Engineer: How can an antibody cover the greasy parts of a site while also satisfying its strand backbone, hydroxyls and arginines? That is the problem posed by this invasion associated locus B family protein from Hyphomicrobiales, of which our sequence may be a single domain.

Target: MILAISKTSVNQDVAINLVLPHGLRIPNGVSYQVDTGAVETAAIVSSGPNGAITSIPVSPDFLAGLKSGTTLSVKVQTTSGTELSIPVSLAGFTAAIDRMSAIR

Starting Fv: VH: EVQLVESGGGLVQPGGSLRLSCAASGFTFPLYEIHWVRQAPGKGLEWVASIEPLEGSTSYADSVKGRFTISADTSKNTAYLQMNSLRAEDTAVYYCARKANFVTLDDLDPLGGFDYWGQGTLVTVSS VL: DIQMTQSPSSLSASVGDRVTITCRASQSISSYLAWYQQKPGKAPKLLIYSASRLQSGVPSRFSGSRSGTDFTLTISSLQPEDFATYYCQQDLSLPWTFGQGTKVEIK

The predicted pose of the binder on its target:
Amino acid sequence: MILAISKTSVNQDVAINLVLPHGLRIPNGVSYQVDTGAVETAAIVSSGPNGAITSIPVSPDFLAGLKSGTTLSVKVQTTSGTELSIPVSLAGFTAAIDRMSAIR
Amino acid sequence: EVQLVESGGGLVQPGGSLRLSCAASGFTFPLYEIHWVRQAPGKGLEWVASIEPLEGSTSYADSVKGRFTISADTSKNTAYLQMNSLRAEDTAVYYCARKANFVTLDDLDPLGGFDYWGQGTLVTVSS
Amino acid sequence: DIQMTQSPSSLSASVGDRVTITCRASQSISSYLAWYQQKPGKAPKLLIYSASRLQSGVPSRFSGSRSGTDFTLTISSLQPEDFATYYCQQDLSLPWTFGQGTKVEIK
């Protein structure tokens, strides 16, 4: 799984894009949670040869949680009915946001 | 390995149409901007159009607005340039190129410039 | 639109020479500038991004620098494979614009 931090050239909005493996139940979307915080959901917005992609807008509250947090937990359902839980280290997240802010 | 392969160029009369394709492989296509950049024979580089495939946002140079349409099909990792109402001054080699507008936690350095280009496809607009 | 003025338009040099190419932006572009190398019949190749950062796989004899709106590409010791046309490009805002190019020829 890839966590990408993107900024659009049109309006400079920031989003987190999660690139997920193939073989997911697309209608179930994605659950995500920073450490032990609130569980949120997002839809899968693209599915194809690269896997499934979920785009999560970065609100001020979410940004604060990501900067102070340790782990982003991502849960998805496979087509076989298995729950896949993917931990993502947030080490380097603040550096990545700062790097993103230095472009455009 | 990162690859971009253009196709669909050829000879066309003024006022005609062509559709170019840019087939991408070796990278996560929906995360990258895809750009068309053209080069008239013996001339410099001119940016033409771009798309952000995941969001679908498009941009065009003034010289092609209203005549060209860029699109992408993320299920095929392919971008397209529909060129209508072609003029002699549209004669060029057309390149597709990618540009990152993102970073990852493991790689803070993928940003900058058009880092991979296809080999180009020639469009000739002539009577 | 941001205009990129590149100089010289061409130059002749020998293997081993230090070569300097300049590019001026019509307004501030911070460090949002890229340099490309293009050989005849080939696509451009990214050399430098963010004014001074070397693209992966590019030899260390290439370097870039910025002073205000003036940008410089330097080849410290010209090699036979470096005879090409070089372009700058502003990477700040739409529309993306290129310099007119500098052809580096064998002397």
């Amino acid at each position: 799984m890839i966590l990408a931090i993107s900024k659009t050239s049109v309006n400079q909005d920031v989003a987190i894009n999660l690139v997920l493996p193939h073989g997911l139940r697309i209608p179930n979307g994605v659950s995500y949670q920073v450490d032990t915080g609130a569980v949120e959901t997002a839809a899968i917005v693209s599915s194809g040869p690269n896997g499934a992609i979920t785009s999560i807008p970065v609100s001020p509250d979410f940004l604060a949680g990501l900067k102070s947090g340790t782990t982003l937990s991502v849960k998805v359902q496979t087509t076989s009915g298995t729950e896949l839980s993917i931990p993502v280290s947030l080490a380097g997240f603040t550096a990545a946001i700062d790097r993103m802010s230095a472009i455009r | 390995e990162v690859q971009l392969v253009e196709s669909g160029g050829g000879l066309v009369q003024p006022g005609g149409s062509l559709r170019l394709s840019c087939a991408a492989s070796g990278f996560t296509f929906p995360l990258y901007e895809i750009h068309w950049v053209r080069q008239a024979p013996g001339k410099g580089l001119e940016w033409v159009a771009s798309i952000e495939p995941l969001e679908g946002s498009t941009s065009y140079a003034d010289s092609v607005k209203g005549r060209f349409t860029i699109s992408a099909d993320t299920s095929k990792n392919t971008a397209y340039l529909q060129m209508n109402s072609l003029r002699a001054e549209d004669t060029a080699v057309y390149y597709c190129a990618r540009k990152a507008n993102f970073v990852t936690l493991d790689d803070l350095d993928p940003l900058g410039g058009f880092d991979y280009w296809g080999q180009g496809t020639l469009v000739t607009v002539s009577s | 639109d941001i205009q990129m003025t590149q100089s010289p338009s061409s130059l002749s040099a020998s293997v081993g020479d230090r070569v300097t190419i300049t590019c001026r932006a019509s307004q501030s572009i911070s460090s949002y500038l890229a340099w490309y190398q293009q050989k005849p019949g080939k696509a451009p190749k990214l050399l430098i991004y963010s004014a001074s950062r070397l693209q992966s796989g590019v030899p260390s004899r290439f370097s870039g620098s910025r002073s205000g709106t003036d940008f410089t590409l330097t080849i410290s010791s010209l090699q036979p494979e470096d005879f090409a046309t070089y372009y700058c490009q502003q990477d700040l805002s739409l529309p993306w614009t290129f310099g007119q190019g500098t052809k580096v020829e064998i002397k």

Analyst: The structures and binding effects may look plausible, but all are computed and none is measured. Numbering runs sequentially along each chain, rather than by an antibody scheme. At the start, CDR-H3 pairs with the target's backbone at I5 and K7 and reaches its helical face, while CDR-H1 lies against target V19, N50 and I53.

Engineer: What happens with VH P30->L in CDR-H1 and VH V103->M in CDR-H3?

Analyst: This mutant is predicted to weaken binding. VH L30 keeps proline's contact with target I53 but loses N50. VH M103 retains the backbone bond to target I5, while its longer side chain leaves A96 for R99 and M100. Either mutation could be responsible.

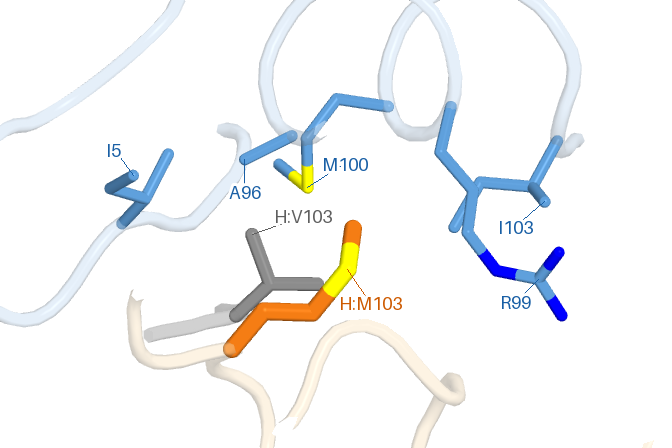
VH V103->M near target I5, A96, R99 and M100, with the old side chain gray, the new one orange and target residues blue. These views use one predicted model apiece and draw its polar contacts as dashes; some don't hold up in repeat predictions, and the text doesn't count them.

Engineer: And VH E52->L, in CDR-H2?

Analyst: Predicted binding is essentially unchanged. The glutamate touches target T8 and hydrogen-bonds to S9, whereas leucine makes no lasting contact. That bond may gain little over the ones both groups can make with water. We keep the starting design.

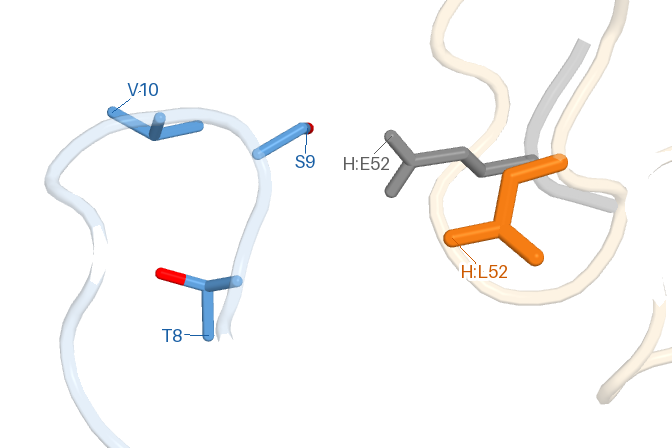
VH E52->L beside target T8, S9 and V10.

Engineer: What about VH L31->T in CDR-H1 with VH L54->Y in CDR-H2?

Analyst: Together they are predicted to weaken binding greatly. VH L31 normally lies against target N17 and V19, and VH L54 against I53, but the mutant cannot be placed reliably. Threonine may cover too little of this strand surface, or tyrosine may crowd it.

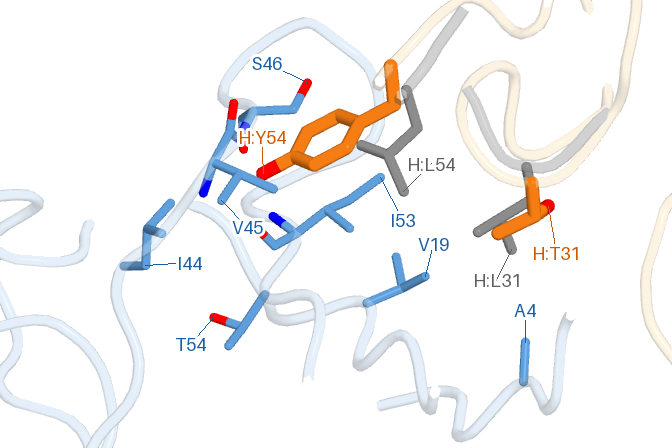
VH L31->T and L54->Y laid onto the earlier design's pose, near target A4, V19, S46 and I53.

Engineer: How does VH F27->K, in CDR-H1, fare?

Analyst: It is predicted to strengthen binding. Phenylalanine only grazes target N50, while lysine rests against both N50 and V19, and VH L31 gains contact with target I53. A flexible chain with a polar tip may suit this partly polar edge better than a rigid ring. This becomes the current lead.

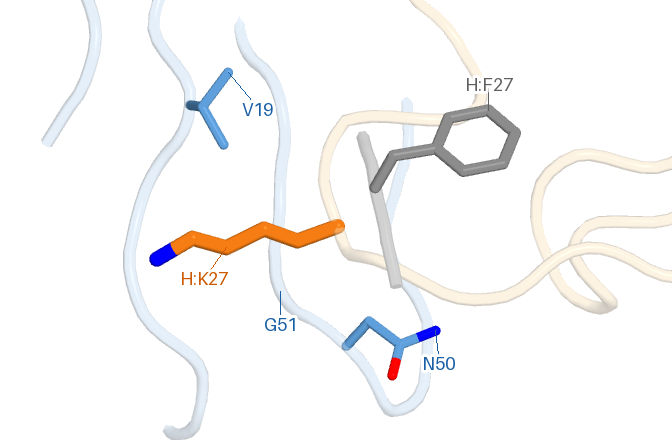
VH F27->K near target V19, N50 and G51, with the old binder laid onto the new pose.

Engineer: Suppose we add VH L54->V and, in CDR-H3, VH N101->V?

Analyst: The pair is predicted to strengthen binding, so both carry forward. VH V54 still touches target I53. In the current lead, VH N101 only skims target S6, K7 and M100; valine restores the backbone bond to K7 and touches T8. VH E33 also gains hydrogen bonds to target S9, though VH E55 loses T8. Valine's preference for extended backbone may help the pairing, but neither mutation is tested alone.

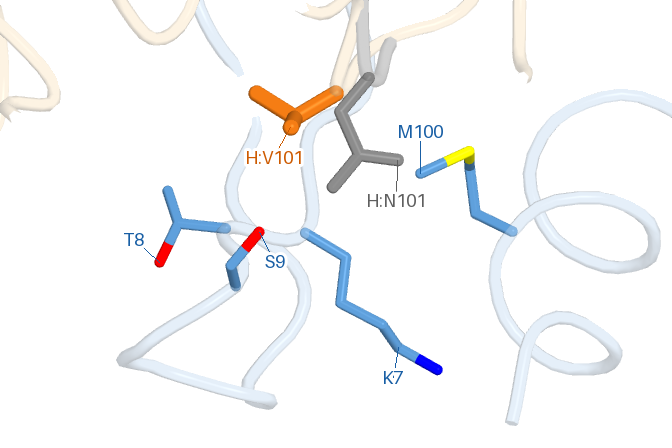
VH N101->V beside target K7, T8, S9 and M100.

Engineer: What of VH G26->D in CDR-H1 with VH D109->E in CDR-H3?

Analyst: These are predicted to weaken binding sharply. Before and after, VH 26 only brushes target N50 and VH 109 only brushes R99. Elsewhere, VH L31 trades target I53 for A4, and CDR-H3 loses contacts with target I2 and M100. Altered loop shapes could be the cause, since the direct contacts explain little.

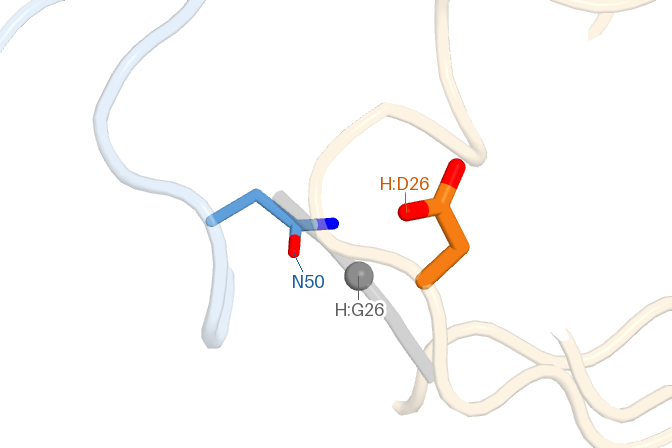
VH G26->D near target N50.

Engineer: And VH E33->D in CDR-H1 with VL L92->F in CDR-L3?

Analyst: This mutant is predicted to weaken binding severely, and its placement is uncertain. In the current lead, VH E33 hydrogen-bonds to the side chain and backbone of target S9, and the VL L92 backbone bonds to target R104. Aspartate may fall short, or the ring may disturb CDR-L3; we cannot separate the two.

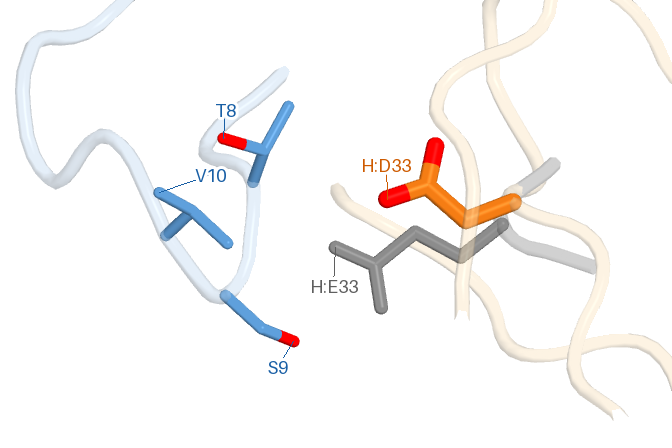
VH E33->D laid onto the earlier design's pose, near target T8, S9 and V10.

Engineer: What if VH P30->L comes with VH K99->Y, in CDR-H3?

Analyst: That combination is predicted to weaken binding. VH L30 adds target N50 and G51 to its I53 contact, and VH Y99 replaces a like-charge encounter with target R104 by a hydrogen bond. However, VH S57 and VL L94 lose target V10, and VH T74 loses its bond to target S46. Those losses may outweigh the local gains.

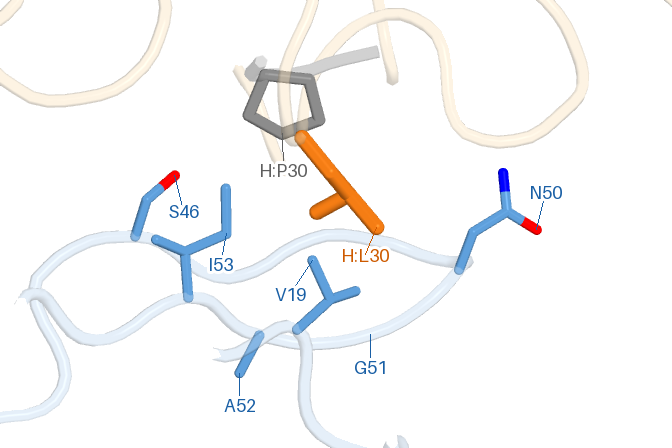
VH P30->L near target N50, G51 and I53.

Engineer: What does VH A100->K do in CDR-H3?

Analyst: It is predicted to strengthen binding and joins the current lead. Neither alanine nor lysine contacts the target consistently. VH E55 gains a hydrogen bond to target T8 and contact with N11, while VH L111 loses target M100. The benefit is presumably indirect, and the contacts leave its cause open.

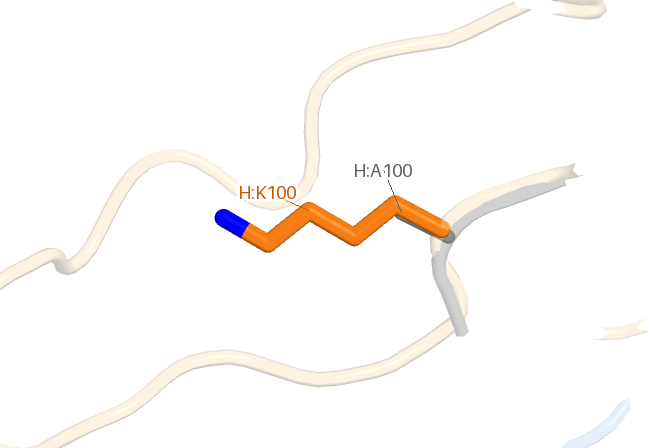
VH A100->K, with no target residue close enough to be drawn.

Engineer: And VH L105->G, further along that loop?

Analyst: Removing that side chain is predicted to weaken binding greatly. Leucine nestles among target L3, L90 and F93, and glycine holds none of them. The binder shifts, and VH E33 loses its bonds to target S9. This suggests that burying leucine in the hydrophobic patch anchors the wider interface.

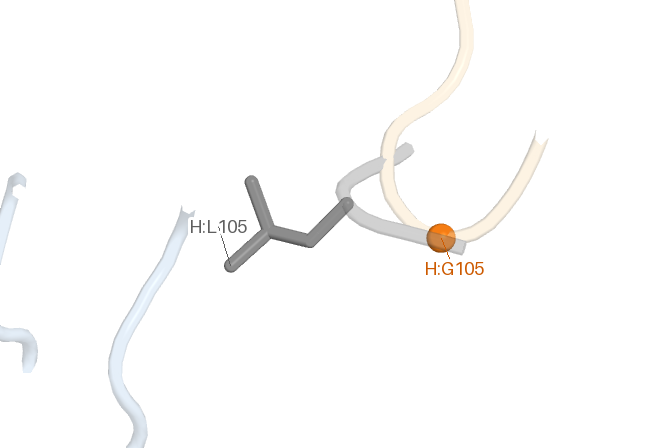
VH L105->G with the old binder laid onto the new pose and no target residue close enough to be drawn.

Engineer: How about VL L94->I, in CDR-L3?

Analyst: It leaves predicted binding about level. Isoleucine sits against target S9 and V10, which leucine only skims, but the closer fit brings no evident benefit. Leucine stays.

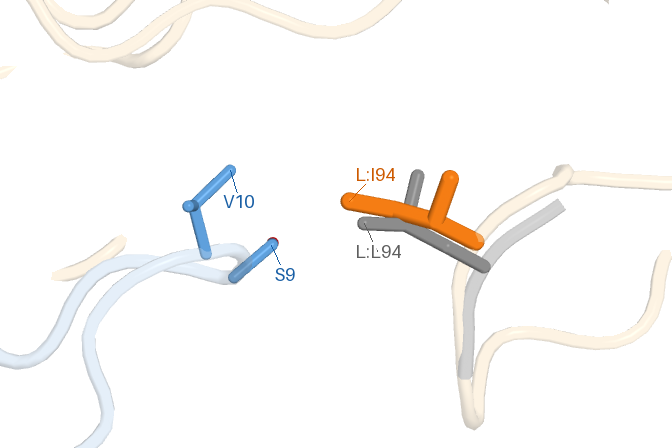
VL L94->I beside target S9 and V10.

Engineer: And VH G26->S, in CDR-H1?

Analyst: No appreciable change in binding is predicted. Serine, like glycine, only grazes target N50. We retain glycine, although it is evidently not essential, so its loss alone is unlikely to explain the mutant with aspartate here.

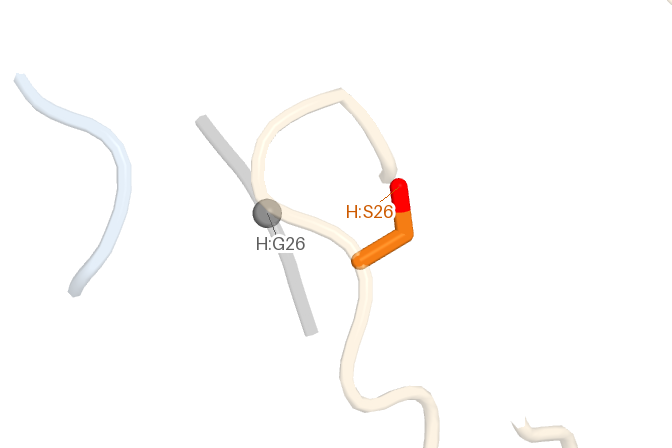
VH G26->S, with no target residue close enough to be drawn.

Engineer: What comes of VH L105->Y, in CDR-H3?

Analyst: Tyrosine is predicted to weaken binding, though less than glycine. It keeps target F93, touches G92 and A96, and hydrogen-bonds to the S89 backbone, but gives up L3 and L90. The patch seems to prefer a branched aliphatic shape to a flat ring, even one offering a hydrogen bond.

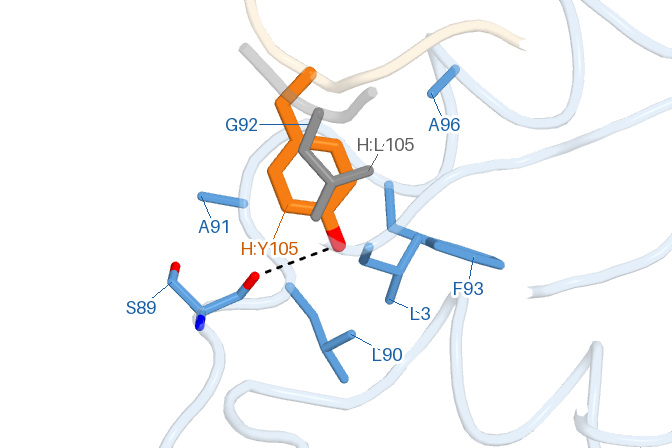
VH L105->Y among target L3, S89, L90, G92, F93 and A96.

Engineer: And VH V103->I, in the same loop?

Analyst: Binding is predicted to hold steady, so valine remains. Isoleucine preserves the backbone bond to target I5 and the contacts with A96 and M100, and adds R99. Both residues branch at the beta carbon, which probably lets them sit alike.

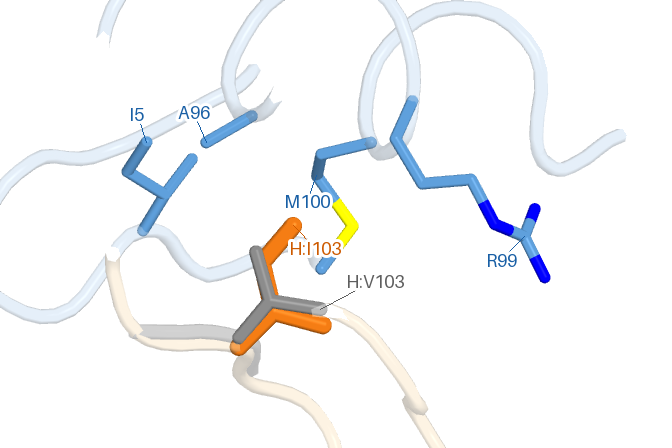
VH V103->I beside target I5, A96, R99 and M100.

Engineer: What about VH P30->M, in CDR-H1?

Analyst: It makes little difference to predicted binding. Methionine only brushes target I53, which proline contacts more fully, and the VL L92 backbone gains a bond to target R104. Proline stays, but appears replaceable.

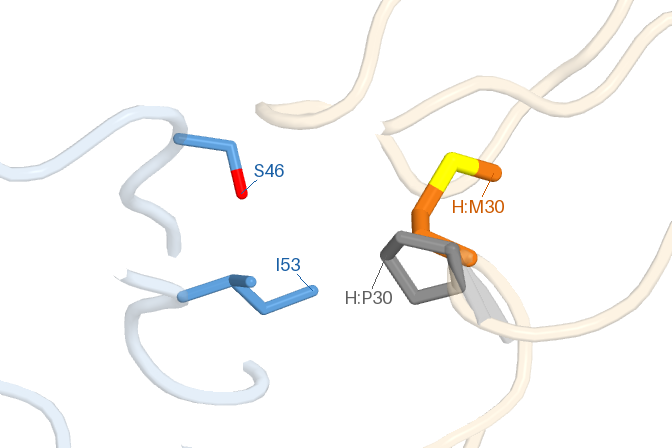
VH P30->M near target S46 and I53.

Engineer: And VH V101->K with VH V103->Y, both in CDR-H3?

Analyst: The two are predicted to weaken binding. VH K101 loses the backbone bond to target K7. VH Y103 keeps its bond to target I5 but trades A96 for R99, much as methionine does. VH E55 also takes over the bonds to target S9 from VH E33. Larger side chains may disturb the backbone pairing, though neither can be blamed alone.

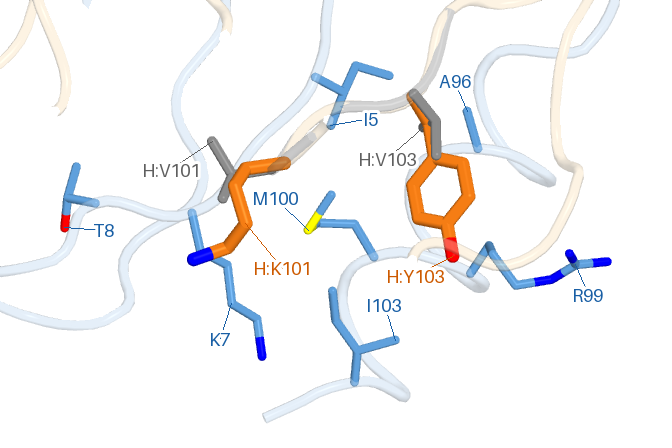
VH V101->K and V103->Y near target I5, K7, A96, R99 and M100.

Engineer: Which design comes out best overall?

Analyst: The one carrying VH F27->K, L54->V, A100->K and N101->V. Together these are predicted to strengthen binding greatly over the start, and the interface is modelled with confidence.

Best design: VH: EVQLVESGGGLVQPGGSLRLSCAASGKTFPLYEIHWVRQAPGKGLEWVASIEPVEGSTSYADSVKGRFTISADTSKNTAYLQMNSLRAEDTAVYYCARKKVFVTLDDLDPLGGFDYWGQGTLVTVSS VL: DIQMTQSPSSLSASVGDRVTITCRASQSISSYLAWYQQKPGKAPKLLIYSASRLQSGVPSRFSGSRSGTDFTLTISSLQPEDFATYYCQQDLSLPWTFGQGTKVEIK

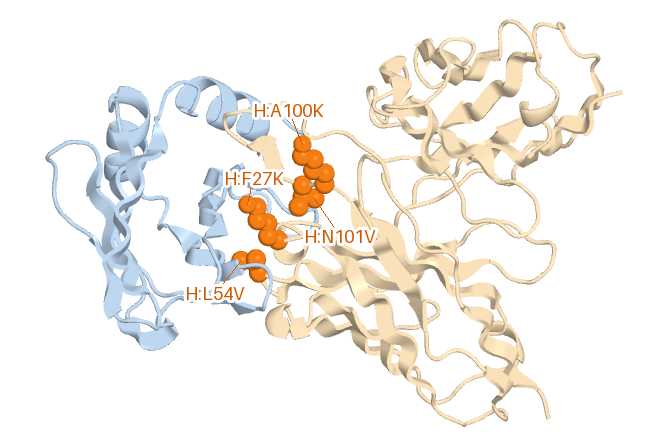
The whole final complex, with the target pale blue, the binder pale orange and side chains that differ from the start shown as orange spheres.

Engineer: So what does this target want from a binder?

Analyst: The predictions favor a CDR-H3 that pairs its backbone with target I5 and K7 and sets a leucine against L3, L90 and F93. VH L105 has the clearest support, since both glycine and tyrosine weaken predicted binding. Valine suits VH 101, and valine or isoleucine suits VH 103, where both maintain contact with target A96.

Around that core, the predictions favor lysine at VH 27, beside target N50, and at VH 100, away from direct contact. They also support keeping aliphatic residues at VH 31 and 54 against the target's V19 and I53 surface, and glutamate at VH 33 for target S9, though that evidence comes from paired mutations. VH 26, 30 and 52 and VL 94 each tolerate a substitution without gain.

Avoid emptying or overfilling the VH 105 site, and be wary of long or bulky residues at VH 101 and 103. An extra hydrogen bond is a poor bargain in these predictions when it comes with lost hydrophobic contacts.